Q: The target is a DUF2087 domain-containing protein from Chloroflexota.

Target sequence: MRVVSLEINPSYYRKLFAQWTSNHPSLPEFPEDQKQRLVALHFVMMAFEEGVDYSEEDLNQGIRDRNLFATDHVQIRLSLINNGFLIQIKGSGTDSYRPSRLYLNKANWDPSIPGIS

Starting nanobody, numbered sequentially along the chain: EVQLVESGGGVVQPGRSLRLSCAASGFTFSLYLMHWVRQAPGKGLEWIGNILFDVPPNYNPSLKSLVTISRDDSTNTLYLQMNSLRAEDTAIYYCARINISEFNPDSGYWGKGTLVTVSS

Predicted starting complex, target first:
């Protein structure tokens, strides 16, 4: 039985970002396609360092800094959590958020893609 | 701390070309969408274009024939080449790292700008 075999190569990666950035000032809708969503969420994750726990404020700002879409940062944060990119750590007063690289196992990523190596 | 410093502005005659530079520091420049924006005297902000990675730049359609955006990630530098300059291109030119959905000076990171004056 084969594991999921999504392939993400540099030409696919470049085409997506060309499409997503071409309509300024109009923003594209967040991708519904599973493979495109994975790339879009990975792009957001490049704002965050593994091994660092982020406050909600810092996390939200990092998401806003990386957002290419009409979708707001709250919806993106929920998508990151629900898809295993981000671990929400419940605190006694305020929550914190820990990046996870486990999502990289959902596809075969070319090593030359930013943020993979 | 994020810093963006524009340079290359000055007085130039109509019809001439000018290349502006933006030196970036305090962040991993190669990973960010970068913009050029200008503001003519008494006018609002006008988006010129953006660039991300090695993907072809995007341009304001009204300026597309006059400008070229490039970047050199090895020197953390963003460039704006302007050709066939006209008096109406007189403006303060800014480089910016901004949220693509928020096009205002209170969001993101902006340089102080560099003044270009096109006059005979």
């Amino acid at each position: 039985m084969r594991v999921v075999s999504l392939e993400i190569n540099p030409s696919y990666y470049r085409k997506l970002f060309a499409q997503w950035t071409s309509n300024h000032p109009s923003l594209p809708e967040f991708p519904e396609d599973q493979k495109q969503r994975l790339v879009a969420l990975h792009f957001v994750m490049m704002a965050f360092e593994e091994g660092v726990d982020y406050s909600e404020e810092d996390l939200n700002q990092g998401i806003r800094d990386r957002n290419l879409f009409a979708t707001d940062h709250v919806q993106i944060r929920l998508s990151l959590i629900n898809n295993g990119f981000l671990i929400q750590i419940k605190g006694s007063g305020t929550d914190s958020y820990r990046p996870s690289r486990l999502y990289l196992n959902k596809a075969n990523w070319d090593p030359s893609i930013p943020g993979i190596s | 701390e994020v810093q963006l410093v524009e340079s290359g502005g000055g007085v130039v005659q109509p019809g001439r070309s000018l290349r502006l530079s933006c030196a970036a520091s305090g962040f991993t420049f190669s990973l960010y969408l970068m913009h050029w924006v200008r503001q003519a005297p008494g006018k609002g902000l006008e988006w010129i274009g953006n660039i991300l990675f090695d993907v072809p730049p995007n341009y304001n359609p009204s300026l597309k024939s006059l400008v070229t955006i490039s970047r050199d990630d090895s020197t953390n530098t963003l460039y704006l080449q302007m050709n066939s300059l006209r008096a109406e291109d007189t403006a303060i030119y800014y480089c910016a790292r901004i949220n693509i959905s928020e096009f205002n000076p209170d969001s993101g990171y902006w340089g102080k700008g560099t003044l270009v004056t096109v006059s005979s």

A: Nothing here is measured; all structures and outcomes are computed predictions.

Q: Would Y32G+L33T+N50F+F103W in the nanobody help or hurt the interaction?

A: Hurt, and badly, the prediction says. Binder F50 and W103 gain packing against target H24, but G32 gives up the tyrosine's contact with target R66, and binder N58 loses a hydrogen bond to target T21. T33 makes no lasting contact. The four substitutions come together, so none can be singled out.

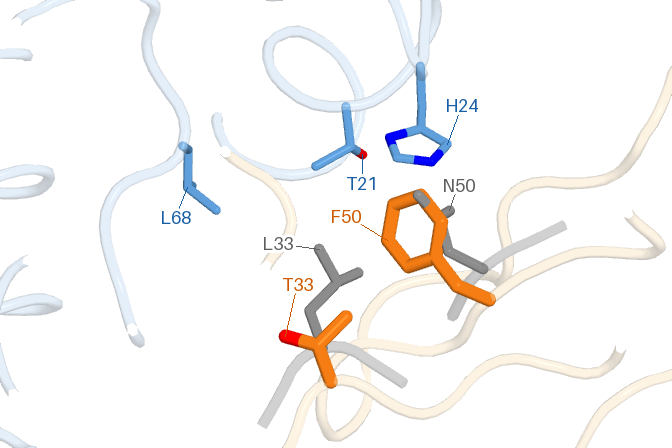
N50F and L33T near target T21, H24 and L68, with old side chains gray, new ones orange and target residues blue. Each close-up shows one of several predicted models, with close polar atoms joined by dashes; the discussion ignores those that don't recur across predictions.

Q: Is binding better after F29S+D54G+N104A, or not?

A: Not better; it's predicted to be far worse. The variant can't be placed reliably on the target. Of the three original residues, only D54 has a steady contact, a salt bridge to target R14, whose loss may contribute.

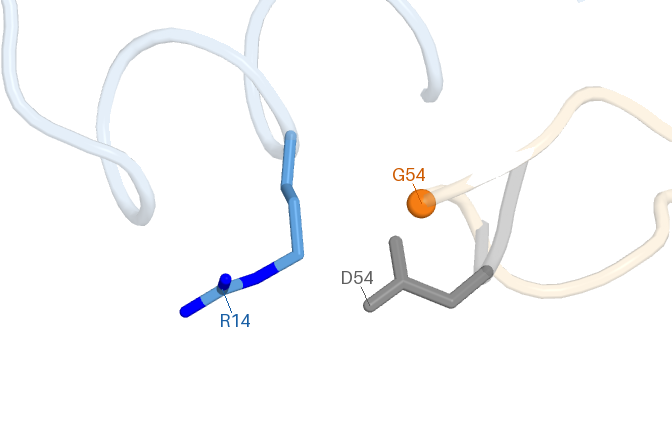
D54G beside target R14.

Q: Can you tell me whether F53M+V55D+N58D improves or worsens binding?

A: It worsens predicted binding greatly, leaving no dependable pose. Originally, binder F53 lies against target Y13, F17, F43 and P114, V55 meets target R14, F17 and A18, and N58 hydrogen-bonds to target T21. Removing a ring and adding two charges probably suits this largely nonpolar surface poorly.

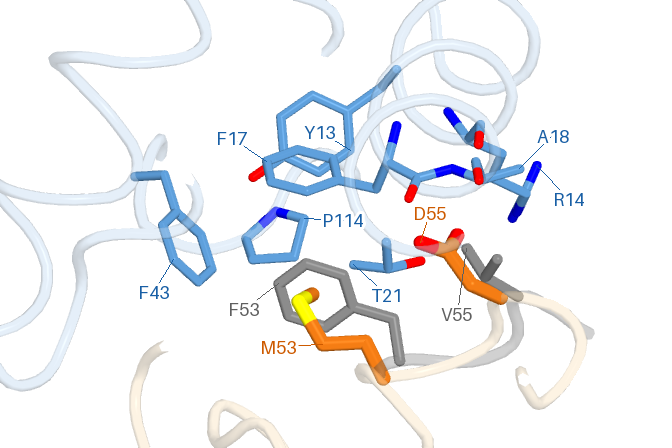
F53M and V55D, overlaid on the earlier pose, near target Y13, F17, A18 and F43.

Q: Choose one label for D54G alone: beneficial, detrimental, or neutral.

A: Detrimental, as modelled. The salt bridge to target R14 disappears, and neighboring binder F53 comes away from target Y13, F17 and F43. The aspartate may help position this loop, CDR2, which a flexible glycine could loosen.

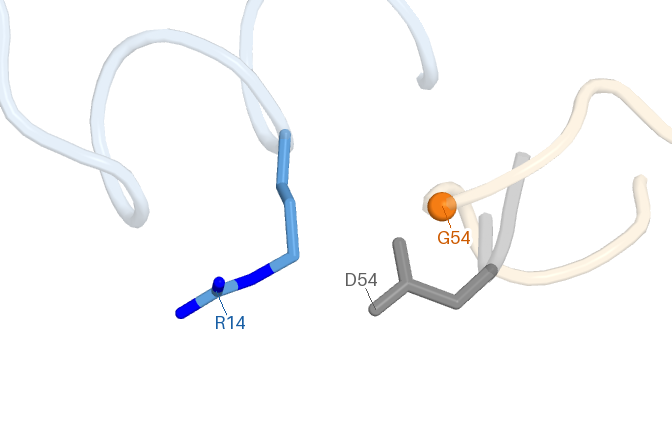
The D54G substitution and target R14.

Q: Is the F53L variant predicted to strengthen or weaken binding?

A: Predicted to weaken it sharply. Leucine keeps contact with target Y13 and F17 but loses F43 and P114. Being hydrophobic seems insufficient: in this pose, the larger ring spans a patch that leucine only partly covers.

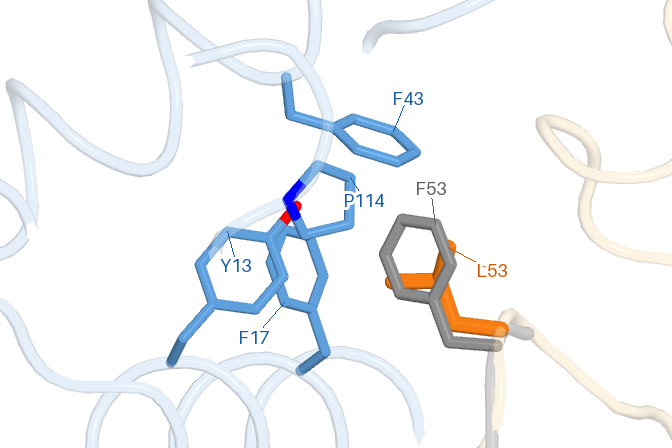
F53L among target Y13, F17, F43 and P114.

Q: Would V55G+E102Y+P105K help or hurt?

A: Neither, really, in the prediction, so the starting sequence remains the working design. G55 drops the valine's contacts with target R14, F17 and A18, and binder I100 leaves target L68, while Y102 picks up target P25. The gain may offset the losses.

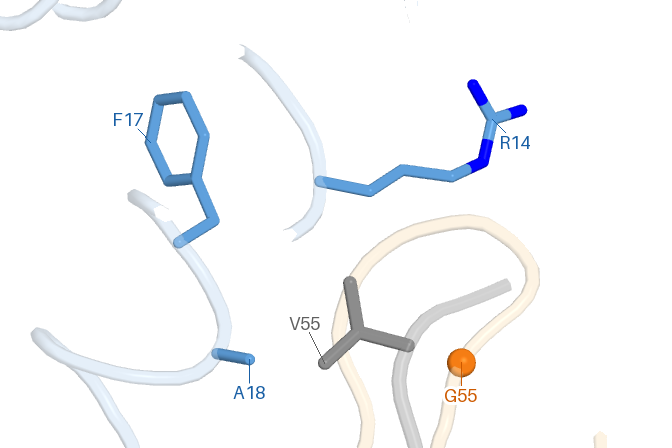
V55G near target R14, F17 and A18.

Q: Is binding better after Y32D?

A: No, it's computed to be much worse. Aspartate forms a salt bridge with target R66 in place of the tyrosine's packing, and binder I100 loses target L68. A broad ring against the arginine may be worth more than an opposite charge, which must shed water to pair.

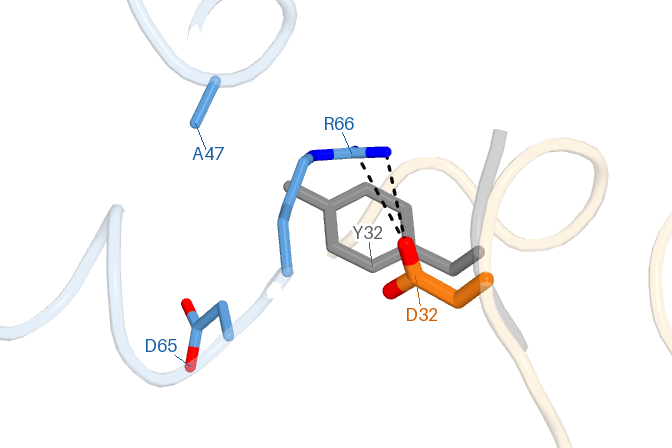
Y32D beside target A47, D65 and R66.

Q: Does F53Y improve or worsen binding?

A: It improves predicted binding and enters the working design. Tyrosine preserves the ring's contacts with target Y13, F17, F43 and P114 and adds a hydrogen bond to Y13. The likely benefit is a polar contact gained without sacrificing packing.

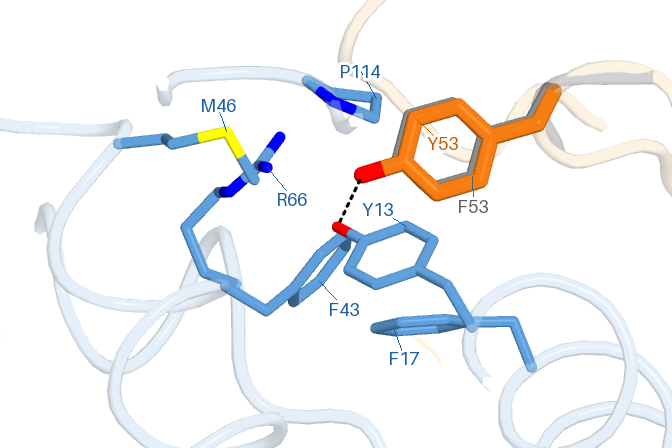
F53Y among target Y13, F17, F43 and P114.

Q: Which label fits Y53N+P56Y+F103L: beneficial, detrimental, or neutral?

A: Strongly detrimental, by prediction. None of the new residues holds a contact. N53 forfeits the tyrosine's hydrogen bond and aromatic packing, and contacts elsewhere with target M46 and L68 go too. Binder P56 and F103 only graze the target beforehand, making position 53 the likeliest cause, though it isn't isolated.

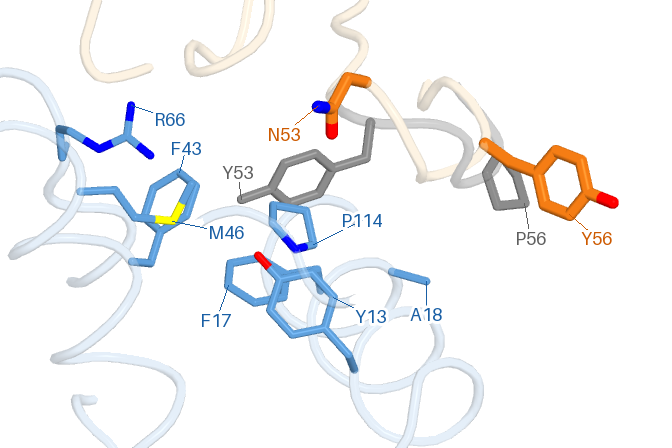
Y53N and P56Y near target Y13, F17, A18 and F43.

Q: Is Y32K predicted to strengthen or weaken binding?

A: Predicted to weaken it severely, with no trustworthy placement. Lysine would bring a positive charge to where tyrosine rests on target R66. Repulsion is plausible, but aspartate also fares badly, so losing the ring is the simpler shared explanation.

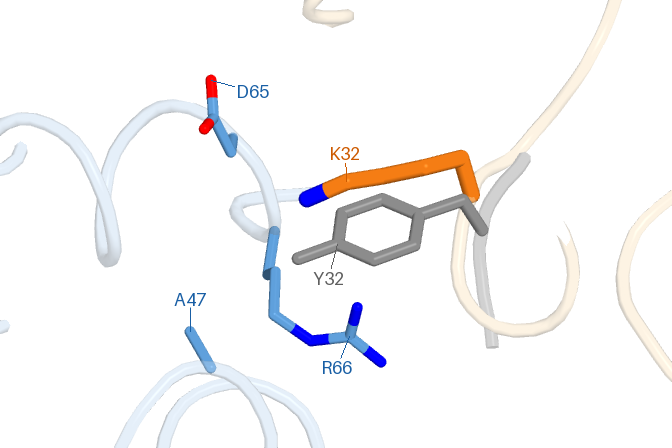
Y32K beside target A47, D65 and R66.

Q: Would Y53I+V55F+I100L help or hurt the interaction?

A: Hurt a great deal, as computed. These substitutions remove the ring and hydrogen bond at target Y13, add bulk by target R14 and A18, and reshape the side chain against target H24, L27 and L68. Poor fit is possible, but the pose is too uncertain to reveal new contacts.

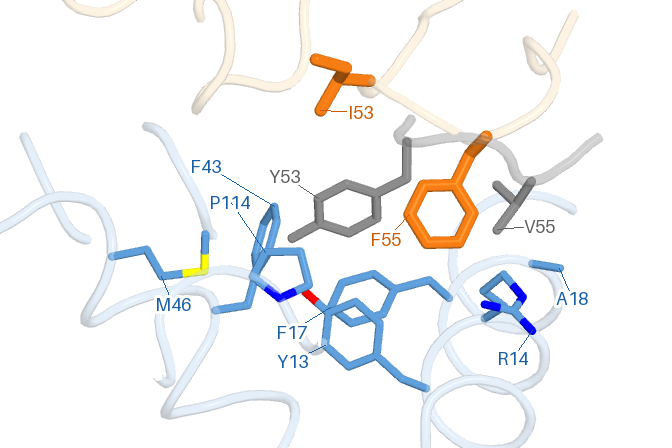
V55F and Y53I near target Y13, R14, F17 and A18.

Q: Is binding better after N99R+I100P+S101G, or not?

A: Better, yes, in the prediction, and all three join Y53 in the working design. Binder position 99 trades packing on target R64 for hydrogen bonds to the backbone of target N67 and F69. P100 keeps target L27 and L68 but loses H24, while G101, like the serine, only brushes the surface. Arginine's reach may suit this target loop, and proline may stiffen the binder's CDR3.

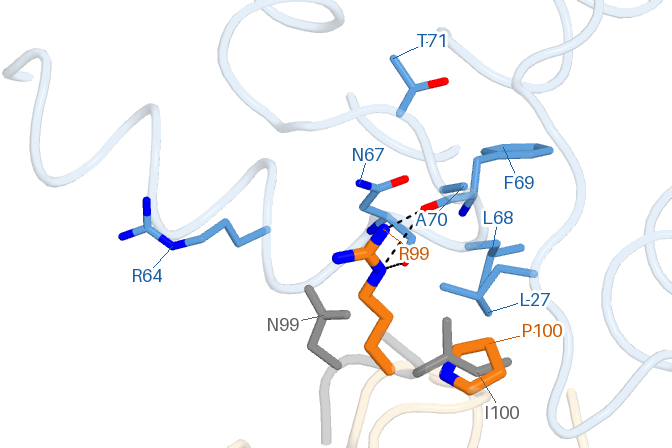
I100P and N99R near target L27, R64, N67, L68 and F69.

Q: Can you tell me whether P100H improves or worsens binding?

A: Neither; it looks neutral in the prediction, so proline stays. Histidine retains target L27 and L68, adds packing on T21 and hydrogen-bonds to the backbone of target W20. The contacts don't explain why this brings no gain.

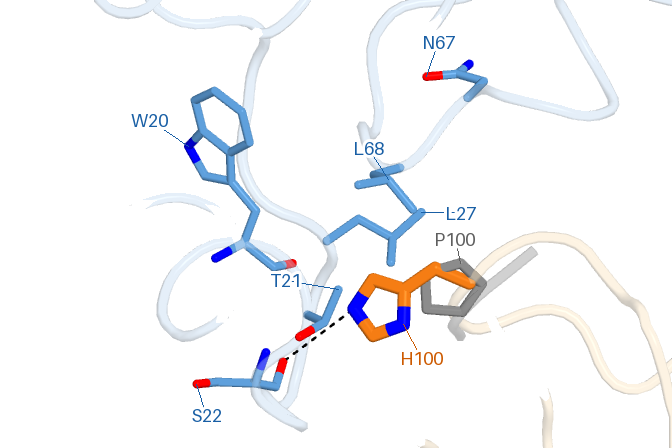
P100H beside target W20, T21, L27 and L68.

Q: Choose one label for L52G+R99L+G101H: beneficial, detrimental, or neutral.

A: Predicted to be very detrimental, with no convincing pose. Glycine removes the side chain resting on target F17 and F43, and leucine cannot reproduce arginine's hydrogen bonds to target N67 and F69. Either loss could matter, as could the added bulk at binder position 101.

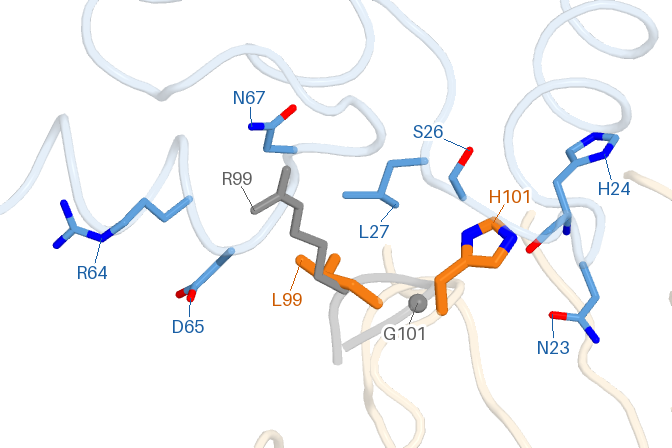
G101H and R99L near target H24, L27, R64 and N67.

Q: Is Y53F+D54G+R99N+F103P predicted to strengthen or weaken binding?

A: Predicted to weaken it greatly. The pose shifts, and F53 keeps only target P114. The salt bridge to target R14 and F103's packing on target H24 vanish, while N99 bonds to target R64 instead of N67 and F69. The retreat of F53 echoes the trial of D54G alone.

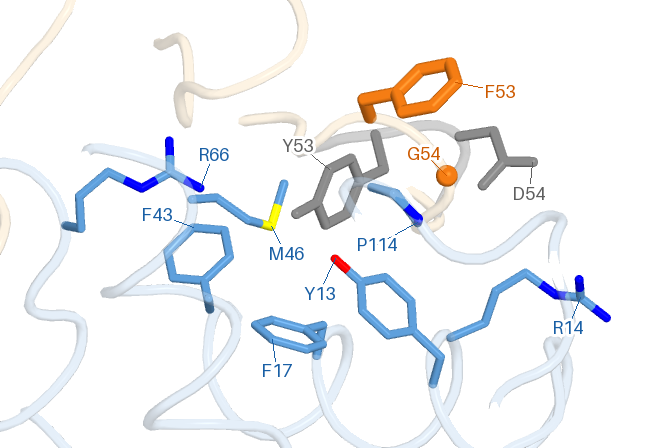
Y53F and D54G near target Y13, R14, F17 and P114.

Q: Would L33T+L52T+P100Y+F103S help or hurt?

A: It's expected to hurt heavily, and the binder's placement becomes uncertain. Small polar residues replace binder L52, which covers target F17 and F43, and F103, which meets target H24. Tyrosine also adds bulk by target L27 and L68. Lost hydrophobic packing is one possible cause.

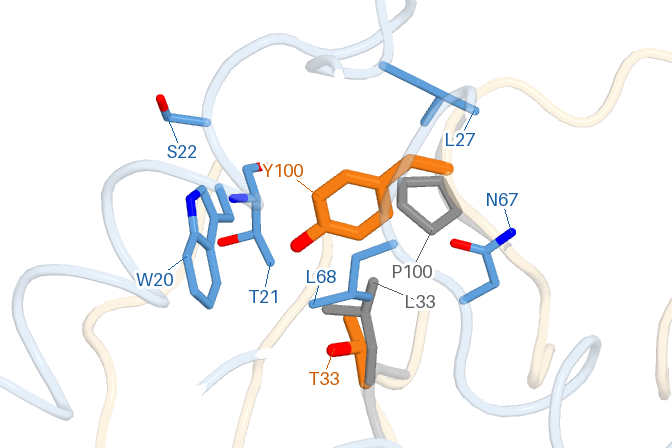
P100Y and L33T, overlaid on the earlier pose, near target T21, L27 and L68.

Q: Is binding better after Y53T+D54A+E102P+P105K, or not?

A: Better, yes, as predicted, and the working design takes all four. T53 only skims target Y13 and P114, and the salt bridge to target R14 is gone, but the binder settles differently. A54 meets target P114, and P102 lies against target P25 and S26, where glutamate has no steady contact. Binder Y32 adds target D65, W47 moves from target H24 to N23, and N50 hydrogen-bonds to target T21's backbone. K105 holds no contact. The new arrangement may compensate for the lost ring, though no single substitution can take the credit.

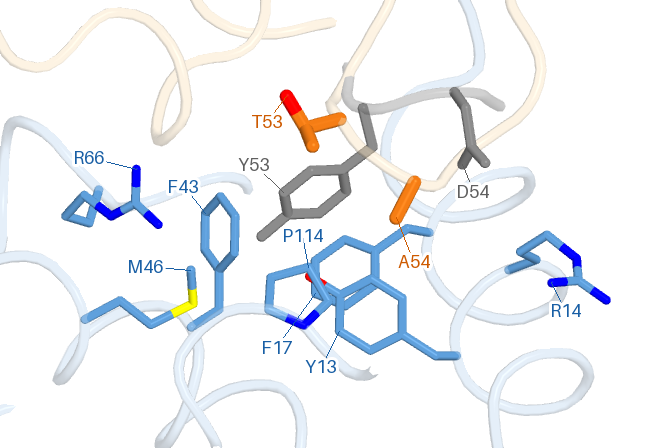
Y53T and D54A near target Y13, R14, F17 and P114.

Q: Which design comes out best overall?

A: This working design, predicted to bind far better than the start, with a confidently modelled interface. It carries F53T+D54A+N99R+I100P+S101G+E102P+P105K.

Final sequence: EVQLVESGGGVVQPGRSLRLSCAASGFTFSLYLMHWVRQAPGKGLEWIGNILTAVPPNYNPSLKSLVTISRDDSTNTLYLQMNSLRAEDTAIYYCARIRPGPFNKDSGYWGKGTLVTVSS

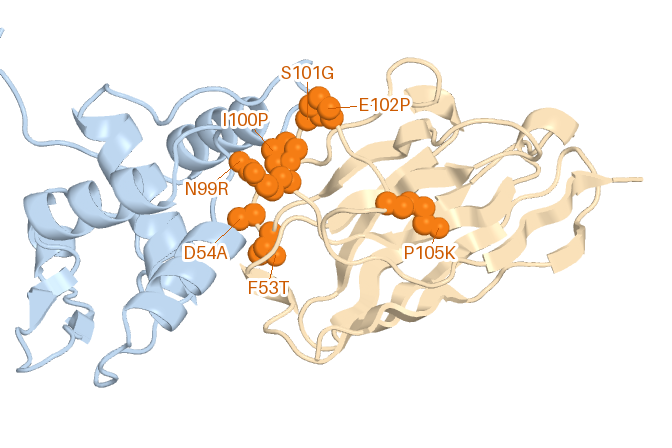
The whole final complex, with the target pale blue, the binder pale orange and side chains that differ from the start as orange spheres.

Q: What does this target want from a binder?

A: The predictions favor nonpolar cover for target Y13, F17, F43 and P114, supplied here by binder L52, A54 and V55. They favor tyrosine at binder position 32 against target R66, alongside L31 on target M46 and R97 paired with target D65. Binder N50 and N58 provide hydrogen bonds to target T21. In CDR3, the favored combination has arginine at 99 reaching the backbone of target N67 and F69, with prolines at 100 and 102 against target L68 and the P25 to L27 stretch.

They disfavor aspartate or lysine at binder position 32, glycine at 54, and combinations that shrink L52. Position 53 depends on context: tyrosine does best in the earlier pose, and giving up the ring pays off only alongside other substitutions, in a shifted pose with new contacts.